Biochemist: Which surface does this minibinder cover on its target, ubiquitinyl hydrolase 1 from Boletales?

The target is MSTINNVASKQPSGSLLDHEESTNAEPTAFPSGHPILPEDMDIADLPVAQLYEMNQRHFEESIPTERPLMSEPAPFSVLKEEYANSPSFLVQIDELSRKGFTSIIRARGDGDCFYRSLAFAYIDRLIRAEDRELAVVTALSSLELGKDVLKSAQFDEIVYDLPYDVFADLIKRIISNSDRLTSAGLLKAFQDPEGTQTPQFIVMYLRLLTSAQIRIAPDDFYGFIMNPDTGMQMDVKEFCELFVDPMGKEADHVQIFALSRALHVHVKIAYLDGRSSDGKVEFVEFNHELDPTSQPLSLLYRPGHYDIIEKYDL

The starting binder is MRRLIRELFKRPEGSDAVYVFEASPNAEDVVRLFARIFGAYVDLEERDGLLYLYFFFDEEKYERFRRR

Structure prediction before any mutation:
């Protein structure tokens, strides 16, 4: 099964998605990644929709104001602490460790986490490239071509010009003589302690690019688009307006497919969902990479959440 | 418009802010897209060939403004 056919098939219009206010609570340590349950219940036994809703509430209520947008790199094994009371998850975590994943960068559990994690991984790969100058020039050329997609989708340049500049300028710093961007510097930029909103501008650009990619080729996406709140198929343009363009709206396979095509990247997603009886981990790949020697950008999906995973120590 | 995007990301702490910007023709579609992107309520007022933009992040304050 090499075809990516994993997105909604039915879409009526009409979605109510309330964006909850953030709290003013003081930041604390990174909390557990799963909801609180009765002691004798594995969270993997919950219906998928209930697990998703409980995880989403848990991450939103406990984390948004207490966790940085991107956390410090950690050993992959920290997930065992998060799922200490879930044997089904623990077996899958062990399987991922056996497949060579050694590191995780956890993103804040908000609706932007896919876009932010992908952006971070995309830029960090350029920083780590053997020939950084070539990697940066190639990436900037690819991003410039991406503006043609935005124009074809009828977005006014004034909408995407500033977000594009923020993204491209950060990438240019990788080869700058006076303010060189390192992996540590990238993490700080995404934590945004000075309030420059760099990660938010980059997410905005990626959302616009995703939206544009869907809008210019609706026949490629129409059969997979559904309203995530109702499960009904919906109009392509309405889907973009309600679930792609707005900040804080979660990505699903349609958005991931569109963005991976627009960026010409290979995205590989490991599914940590506790749903395999033998601990096997399902991987979904979206490969639009032009360089056959390039490695995938690897992400970890947990119901309602995306993180970055790597096979090398960070 | 660059200033507008930066102000919308800053979102005042739990309160509505009125942002008044002058805009060119064709700005209405762009402004409504920004409102969707940022989860804001927007009212537009055209005076003397300029488009004045009023952004709110609190529905109650927006409704009170509209009723004036």
């Amino acid at each position: 099964m090499s075809t990516i056919n994993n997105v909604a098939s039915k879409q009526p219009s009409g979605s109510l998605l309330d964006h909850e206010e953030s709290t003013n609570a003081e930041p604390t340590a990174f909390p557990s990644g799963h909801p609180i349950l009765p002691e004798d219940m594995d969270i993997a036994d919950l219906p998928v929709a209930q697990l998703y809703e409980m995880n989403q509430r848990h991450f939103e209520e406990s984390i948004p104001t207490e966790r940085p947008l991107m956390s410090e790199p950690a050993p992959f094994s920290v997930l065992k602490e998060e799922y200490a009371n879930s044997p089904s998850f623990l077996v899958q975590i062990d399987e991922l460790s056996r497949k060579g994943f050694t590191s995780i960068i956890r993103a804040r559990g908000d609706g932007d986490c896919f876009y932010r994690s992908l952006a971070f991984a995309y830029i960090d790969r350029l920083i780590r490239a053997e020939d950084r100058e070539l990697a940066v020039v190639t990436a900037l050329s690819s991003l410039e071509l991406g503006k043609d997609v935005l124009k074809s989708a009828q977005f006014d340049e004034i909408v995407y010009d500033l977000p594009y500049d923020v993204f491209a300028d950060l990438i240019k710093r990788i080869i700058s003589n006076s303010d060189r961007l390192t992996s540590a510097g990238l993490l700080k930029a995404f934590q945004d302690p000075e309030g420059t909103q760099t990660p938010q501008f980059i997410v905005m650009y990626l959302r616009l690019l995703t939206s544009a990619q869907i809008r210019i080729a609706p026949d490629d996406f129409y059969g997979f688009i559904m309203n995530p709140d109702t499960g009904m198929q919906m109009d392509v343009k309405e889907f973009c307006e309600l679930f792609v363009d707005p900040m804080g709206k979660e990505a699903d396979h349609v958005q991931i497919f569109a963005l991976s095509r627009a960026l010409h990247v290979h995205v590989k997603i490991a599914y940590l969902d506790g749903r395999s009886s033998d601990g096997k981990v399902e991987f979904v790949e979206f490969n639009h990479e032009l360089d056959p020697t390039s490695q995938p950008l690897s992400l970890l999906y947990r119901p309602g959440h995306y993180d970055i995973i790597e096979k090398y120590d960070l | 418009m660059r200033r507008l995007i930066r102000e919308l990301f800053k979102r005042p702490e739990g309160s509505d802010a009125v942002y008044v910007f002058e805009a060119s023709p064709n700005a209405e579609d762009v402004v409504r897209l920004f409102a969707r992107i940022f989860g804001a309520y927007v009212d537009l007022e055209e005076r003397d060939g300029l488009l004045y933009l009023y952004f709110f992040f609190d529905e109650e304050k927006y409704e009170r403004f509209r009723r004036r």

Structural biologist: Two binder helices cover a hydrophobic patch that includes target I158, V159, L162, F201, M204 and M247, bordered by Q197 and several acidic residues. All structures and effects on binding here are computed rather than measured.

Biochemist: The first mutant has F to R at position 9 and V to R at position 30. Binder F9 lies against target Q197, Q200, F201, M204 and M247, and binder V30 against target D156, I158 and V159. Is the pair predicted to be beneficial?

Structural biologist: No, highly detrimental. The binder cannot be placed reliably. Long, positively charged side chains probably suit this patch poorly, though either mutation could be responsible.

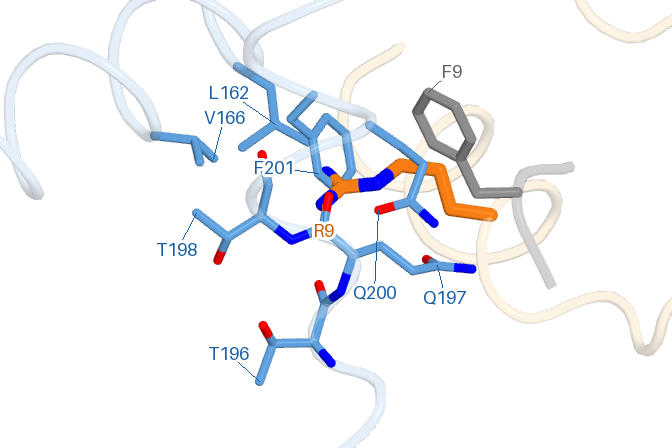
F to R at position 9 on the earlier pose, old side chain gray and new orange, with target L162, V166, T196, Q197, T198, Q200 and F201 blue. Here and below, any dashes link polar atoms that lie close in one sampled model; the text goes by what most predictions agree on, which may be fewer bonds.

Biochemist: Binder I5 and R6 both rest on target F201. With I to T at position 5 and R to I at position 6, is binding tightened or loosened?

Structural biologist: Loosened, by the look of the prediction. The binder sits differently, and neither new residue keeps a stable contact. The shorter side chains may fail to cover the aromatic ring.

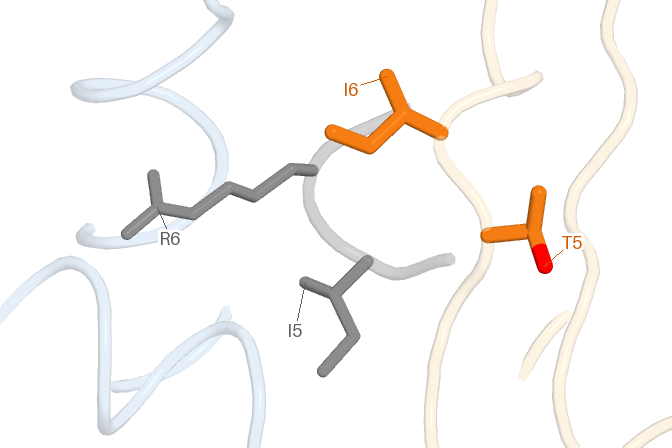
I to T at position 5 and R to I at position 6, with the old binder overlaid on the new pose.

Biochemist: Take R to L at position 11, in a loop, and D to E at position 16, in a strand. Neither old residue has a lasting target contact. Does the modelled mutant hold on as well?

Structural biologist: Yes, and even better, so it becomes the working design. The new residues also lack steady contacts, leaving the gain unexplained.

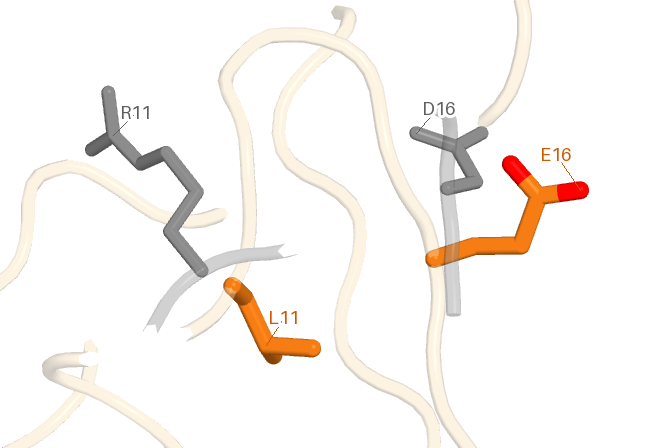
R to L at position 11 and D to E at position 16.

Biochemist: Briefly: F to Y at position 9, on the patch around target M204, plus E to R at position 63, off the interface in the third helix?

Structural biologist: That greatly impairs predicted binding. The binder shifts, and its Y9 hydrogen bonds with target Q197 and Q200 but leaves M204. Accommodating the hydroxyl may displace the ring, although position 63 could also matter.

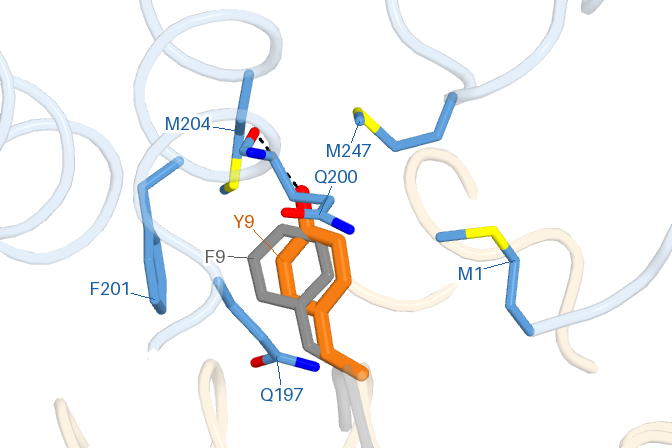
F to Y at position 9, with target Q197, Q200, F201, M204 and M247.

Biochemist: Binder R6 and F9 share target F201, with F9 also covering its neighbours. Can R to F at position 6 with F to A at position 9 be regarded as beneficial?

Structural biologist: No, it is predicted to be detrimental. Binder F6 meets target L162 and F201, but A9 only grazes target Q197 and F201. Binder I5, L33 and F38 gain contacts, while F34 loses target M204. The gains perhaps fail to replace the ring at position 9, but neither mutation is isolated.

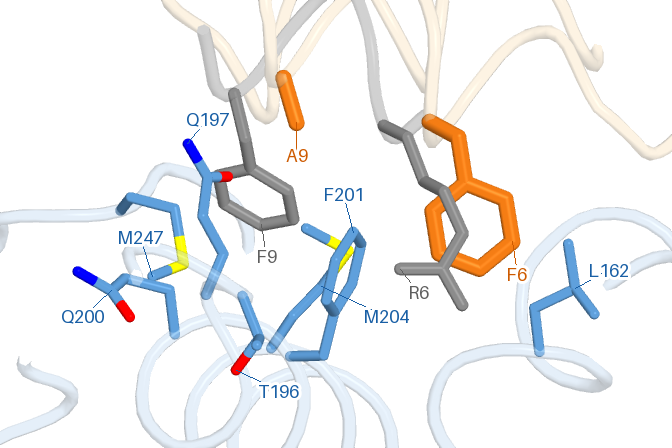
R to F at position 6 and F to A at position 9, with target L162, Q197, F201 and M204.

Biochemist: Binder F21, in the strand, and A27, in the second helix, make no consistent target contact. Do F to Y at position 21 and A to L at position 27 tighten or loosen binding?

Structural biologist: They tighten it in the prediction, and both join the working design. The pose changes, yet neither residue engages the target steadily, so the effect may be indirect.

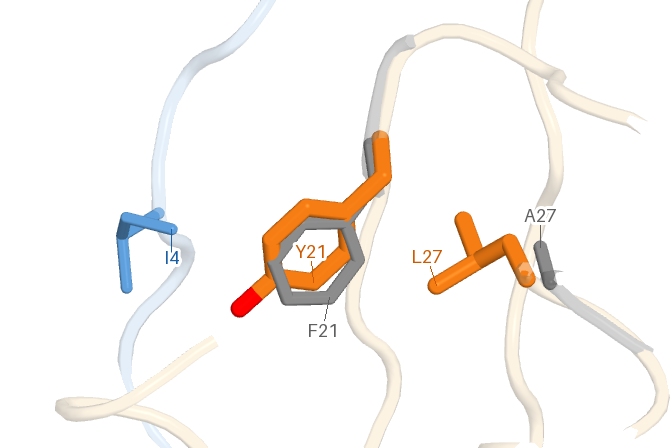
F to Y at position 21 and A to L at position 27, with target I4 and the old binder overlaid on the new pose.

Biochemist: Next come E to M at position 7 and E to D at position 13. Binder E7 brushes target I4, N5 and V7, while loop residue E13 has no regular partner. Does this mutant hold on as well?

Structural biologist: No, it is expected to hold on far less well. In a different pose, binder M7 skims target I158 and L162. A new hydrophobic side chain might encourage another placement, but the two mutations cannot be separated.

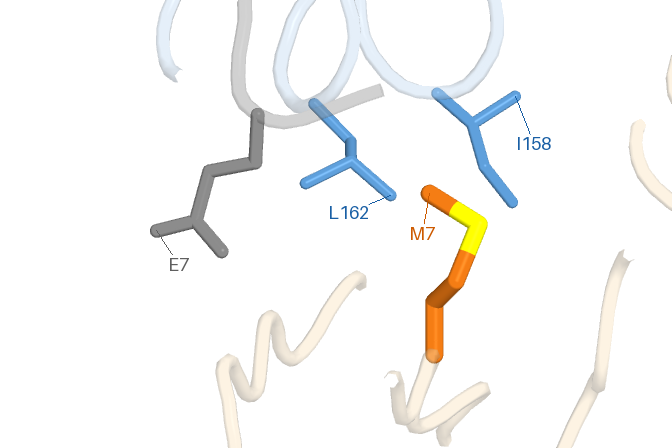
E to M at position 7, with target I158 and L162 and the old binder overlaid on the new pose.

Biochemist: Binder V30 now sits against target D156 and V159. Briefly: V to A at position 30 and binding?

Structural biologist: Impairs it, as modelled. Alanine hardly reaches target I158 and V159. The binder shifts, its I37 gaining packing on target M247 and its R6 losing target L162. Valine probably fills space that alanine cannot.

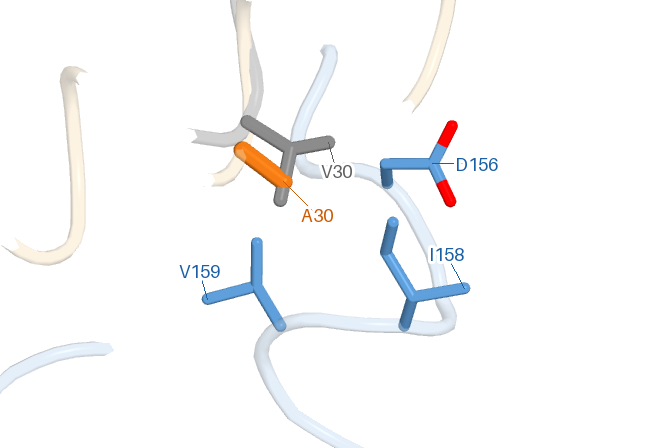
V to A at position 30, with target D156, I158 and V159.

Biochemist: Binder N26, in the second helix, just grazes target D156. Is N to S at position 26 beneficial?

Structural biologist: No, it is predicted to be inconsequential, so N26 stays. Despite a shift in pose, serine grazes the same residue, suggesting that either small polar side chain suits this edge.

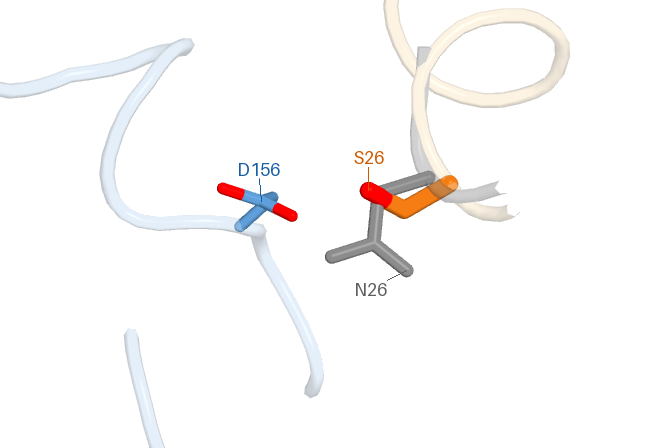
N to S at position 26, with target D156 and the old binder overlaid on the new pose.

Biochemist: With E to D at position 7, where glutamate lightly touches target I4, N5 and V7, is computed binding tightened or loosened?

Structural biologist: Seemingly neither, and E7 stays. The binder shifts and those faint contacts disappear, so they probably contribute little.

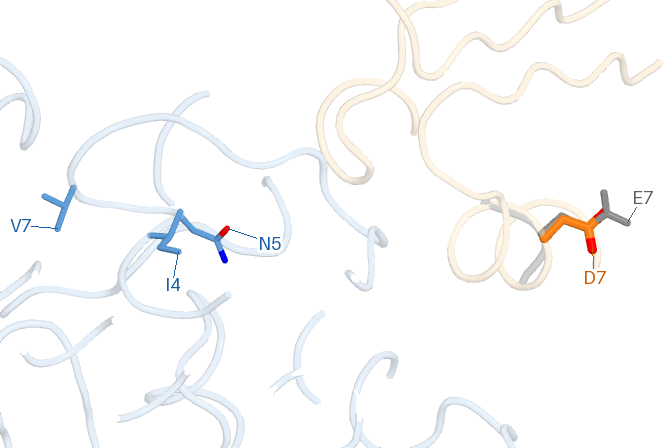
E to D at position 7, with target I4, N5 and V7.

Biochemist: Binder I37 leans on target D245 and shares a backbone hydrogen bond with target M247. With I to W at position 37, does the mutant still hold on as well?

Structural biologist: No, far less well in the prediction, and no dependable pose emerges. Tryptophan is probably too bulky where the two backbones approach so closely.

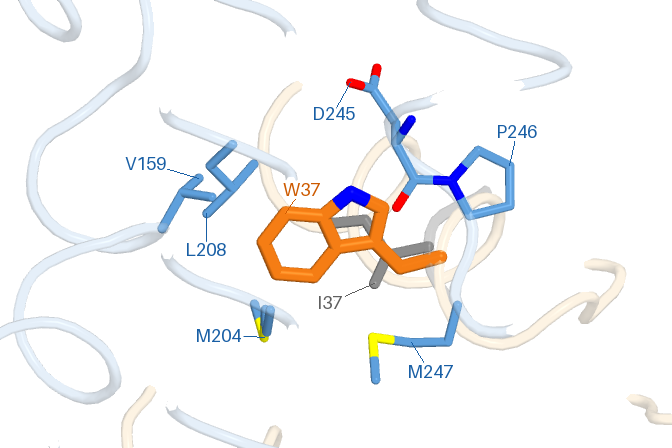
I to W at position 37 on the earlier pose, with target M204, L208, D245, P246 and M247.

Biochemist: Binder F34 presses against target V159 and M204. In brief, what does F to L at position 34 do?

Structural biologist: It improves predicted binding and enters the working design. The pose changes, and leucine touches both residues only lightly. A smaller hydrophobic side chain may let the helix settle better, though the contacts alone do not explain the gain.

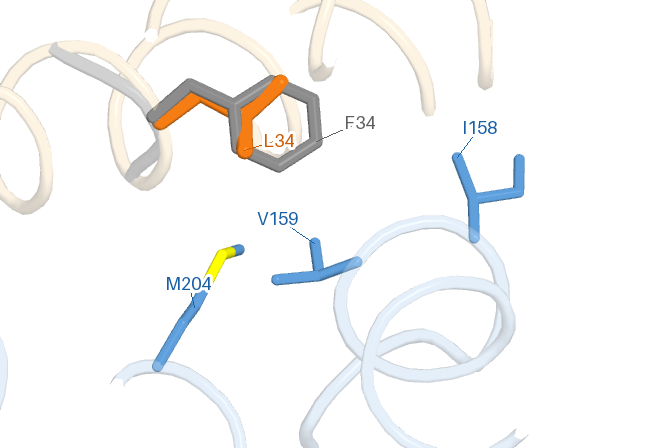
F to L at position 34, with target I158, V159 and M204.

Biochemist: Binder F9 still covers target Q197, Q200, F201, M204 and M247. Can F to D at position 9 be regarded as beneficial?

Structural biologist: Yes, it is predicted to be beneficial, and it is kept. Aspartate hydrogen bonds to target Q197 and still lies against Q200 and F201. As the binder shifts, its R6 gains hydrogen bonds with target T196 and Q197, and its R2 packs against target D161. This polar network plausibly outweighs the lost ring. Alanine has no side-chain hydrogen bond to offer, and arginine and tyrosine may be too large, although all three come with a second mutation in earlier designs.

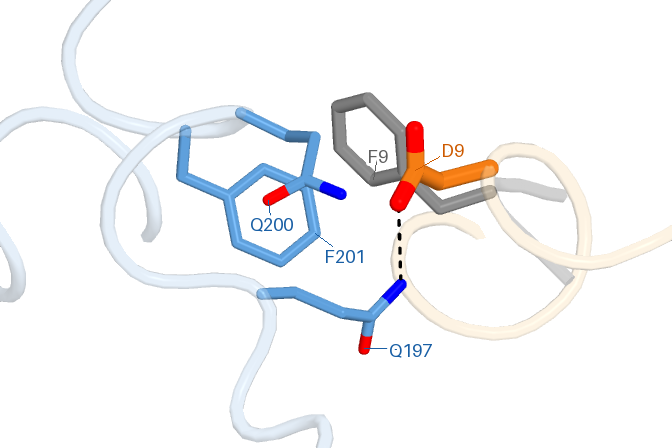
F to D at position 9, with target Q197, Q200 and F201 and the old binder overlaid on the new pose.

Biochemist: Binder K10 rests on target Q197, while E13 has no steady partner. Do K to G at position 10 and E to V at position 13 tighten or loosen modelled binding?

Structural biologist: Seemingly neither, so the working design stands. Binder G10 scarcely reaches target Q197, and binder R6 loses a hydrogen bond to it. Apparently not every contact with that glutamine is essential.

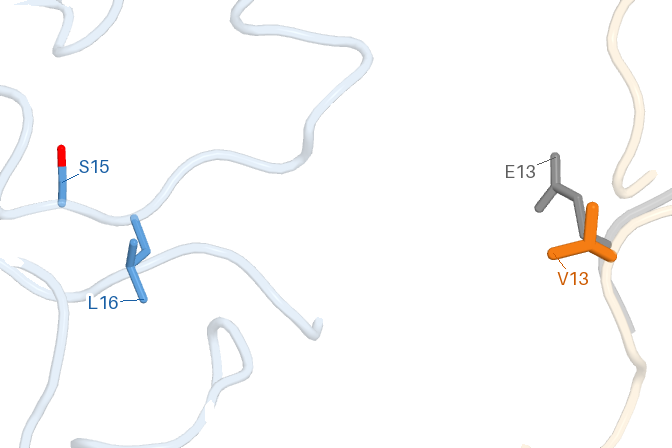
E to V at position 13, with target S15 and L16.

Biochemist: Which design comes out best overall?

Structural biologist: The one carrying D9, L11, E16, Y21, L27 and L34, which has a confidently modelled interface and is predicted to bind far better than the start.

Its sequence is MRRLIRELDKLPEGSEAVYVYEASPNLEDVVRLLARIFGAYVDLEERDGLLYLYFFFDEEKYERFRRR

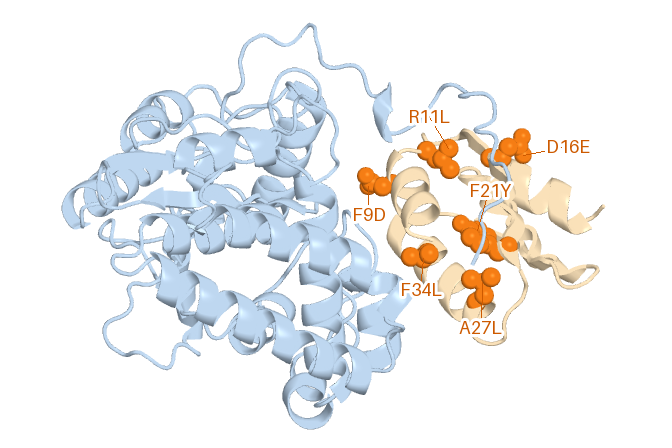
The final complex, target pale blue and binder pale orange, with side chains that differ from the start as orange spheres.

Biochemist: What does this target want from a binder?

Structural biologist: The predictions favor medium-sized hydrophobic side chains on the second helix: V30 and L34 by target V159, and I37 by target M204 and D245, with its backbone bonded to M247. On the first helix they favor I5 and R6 over target L162 and F201, and a short hydrogen bond acceptor, D9, beside target Q197. Binder R2 forms salt bridges with target D161 and D165, and binder R36 with target E241, though no mutant tests these.

They argue against shrinking position 30 to alanine or enlarging position 37 to tryptophan. Less certainly, since the mutations come in pairs, they disfavor shortening positions 5 and 6, methionine at 7, arginine at 30, and arginine, tyrosine or alanine at 9.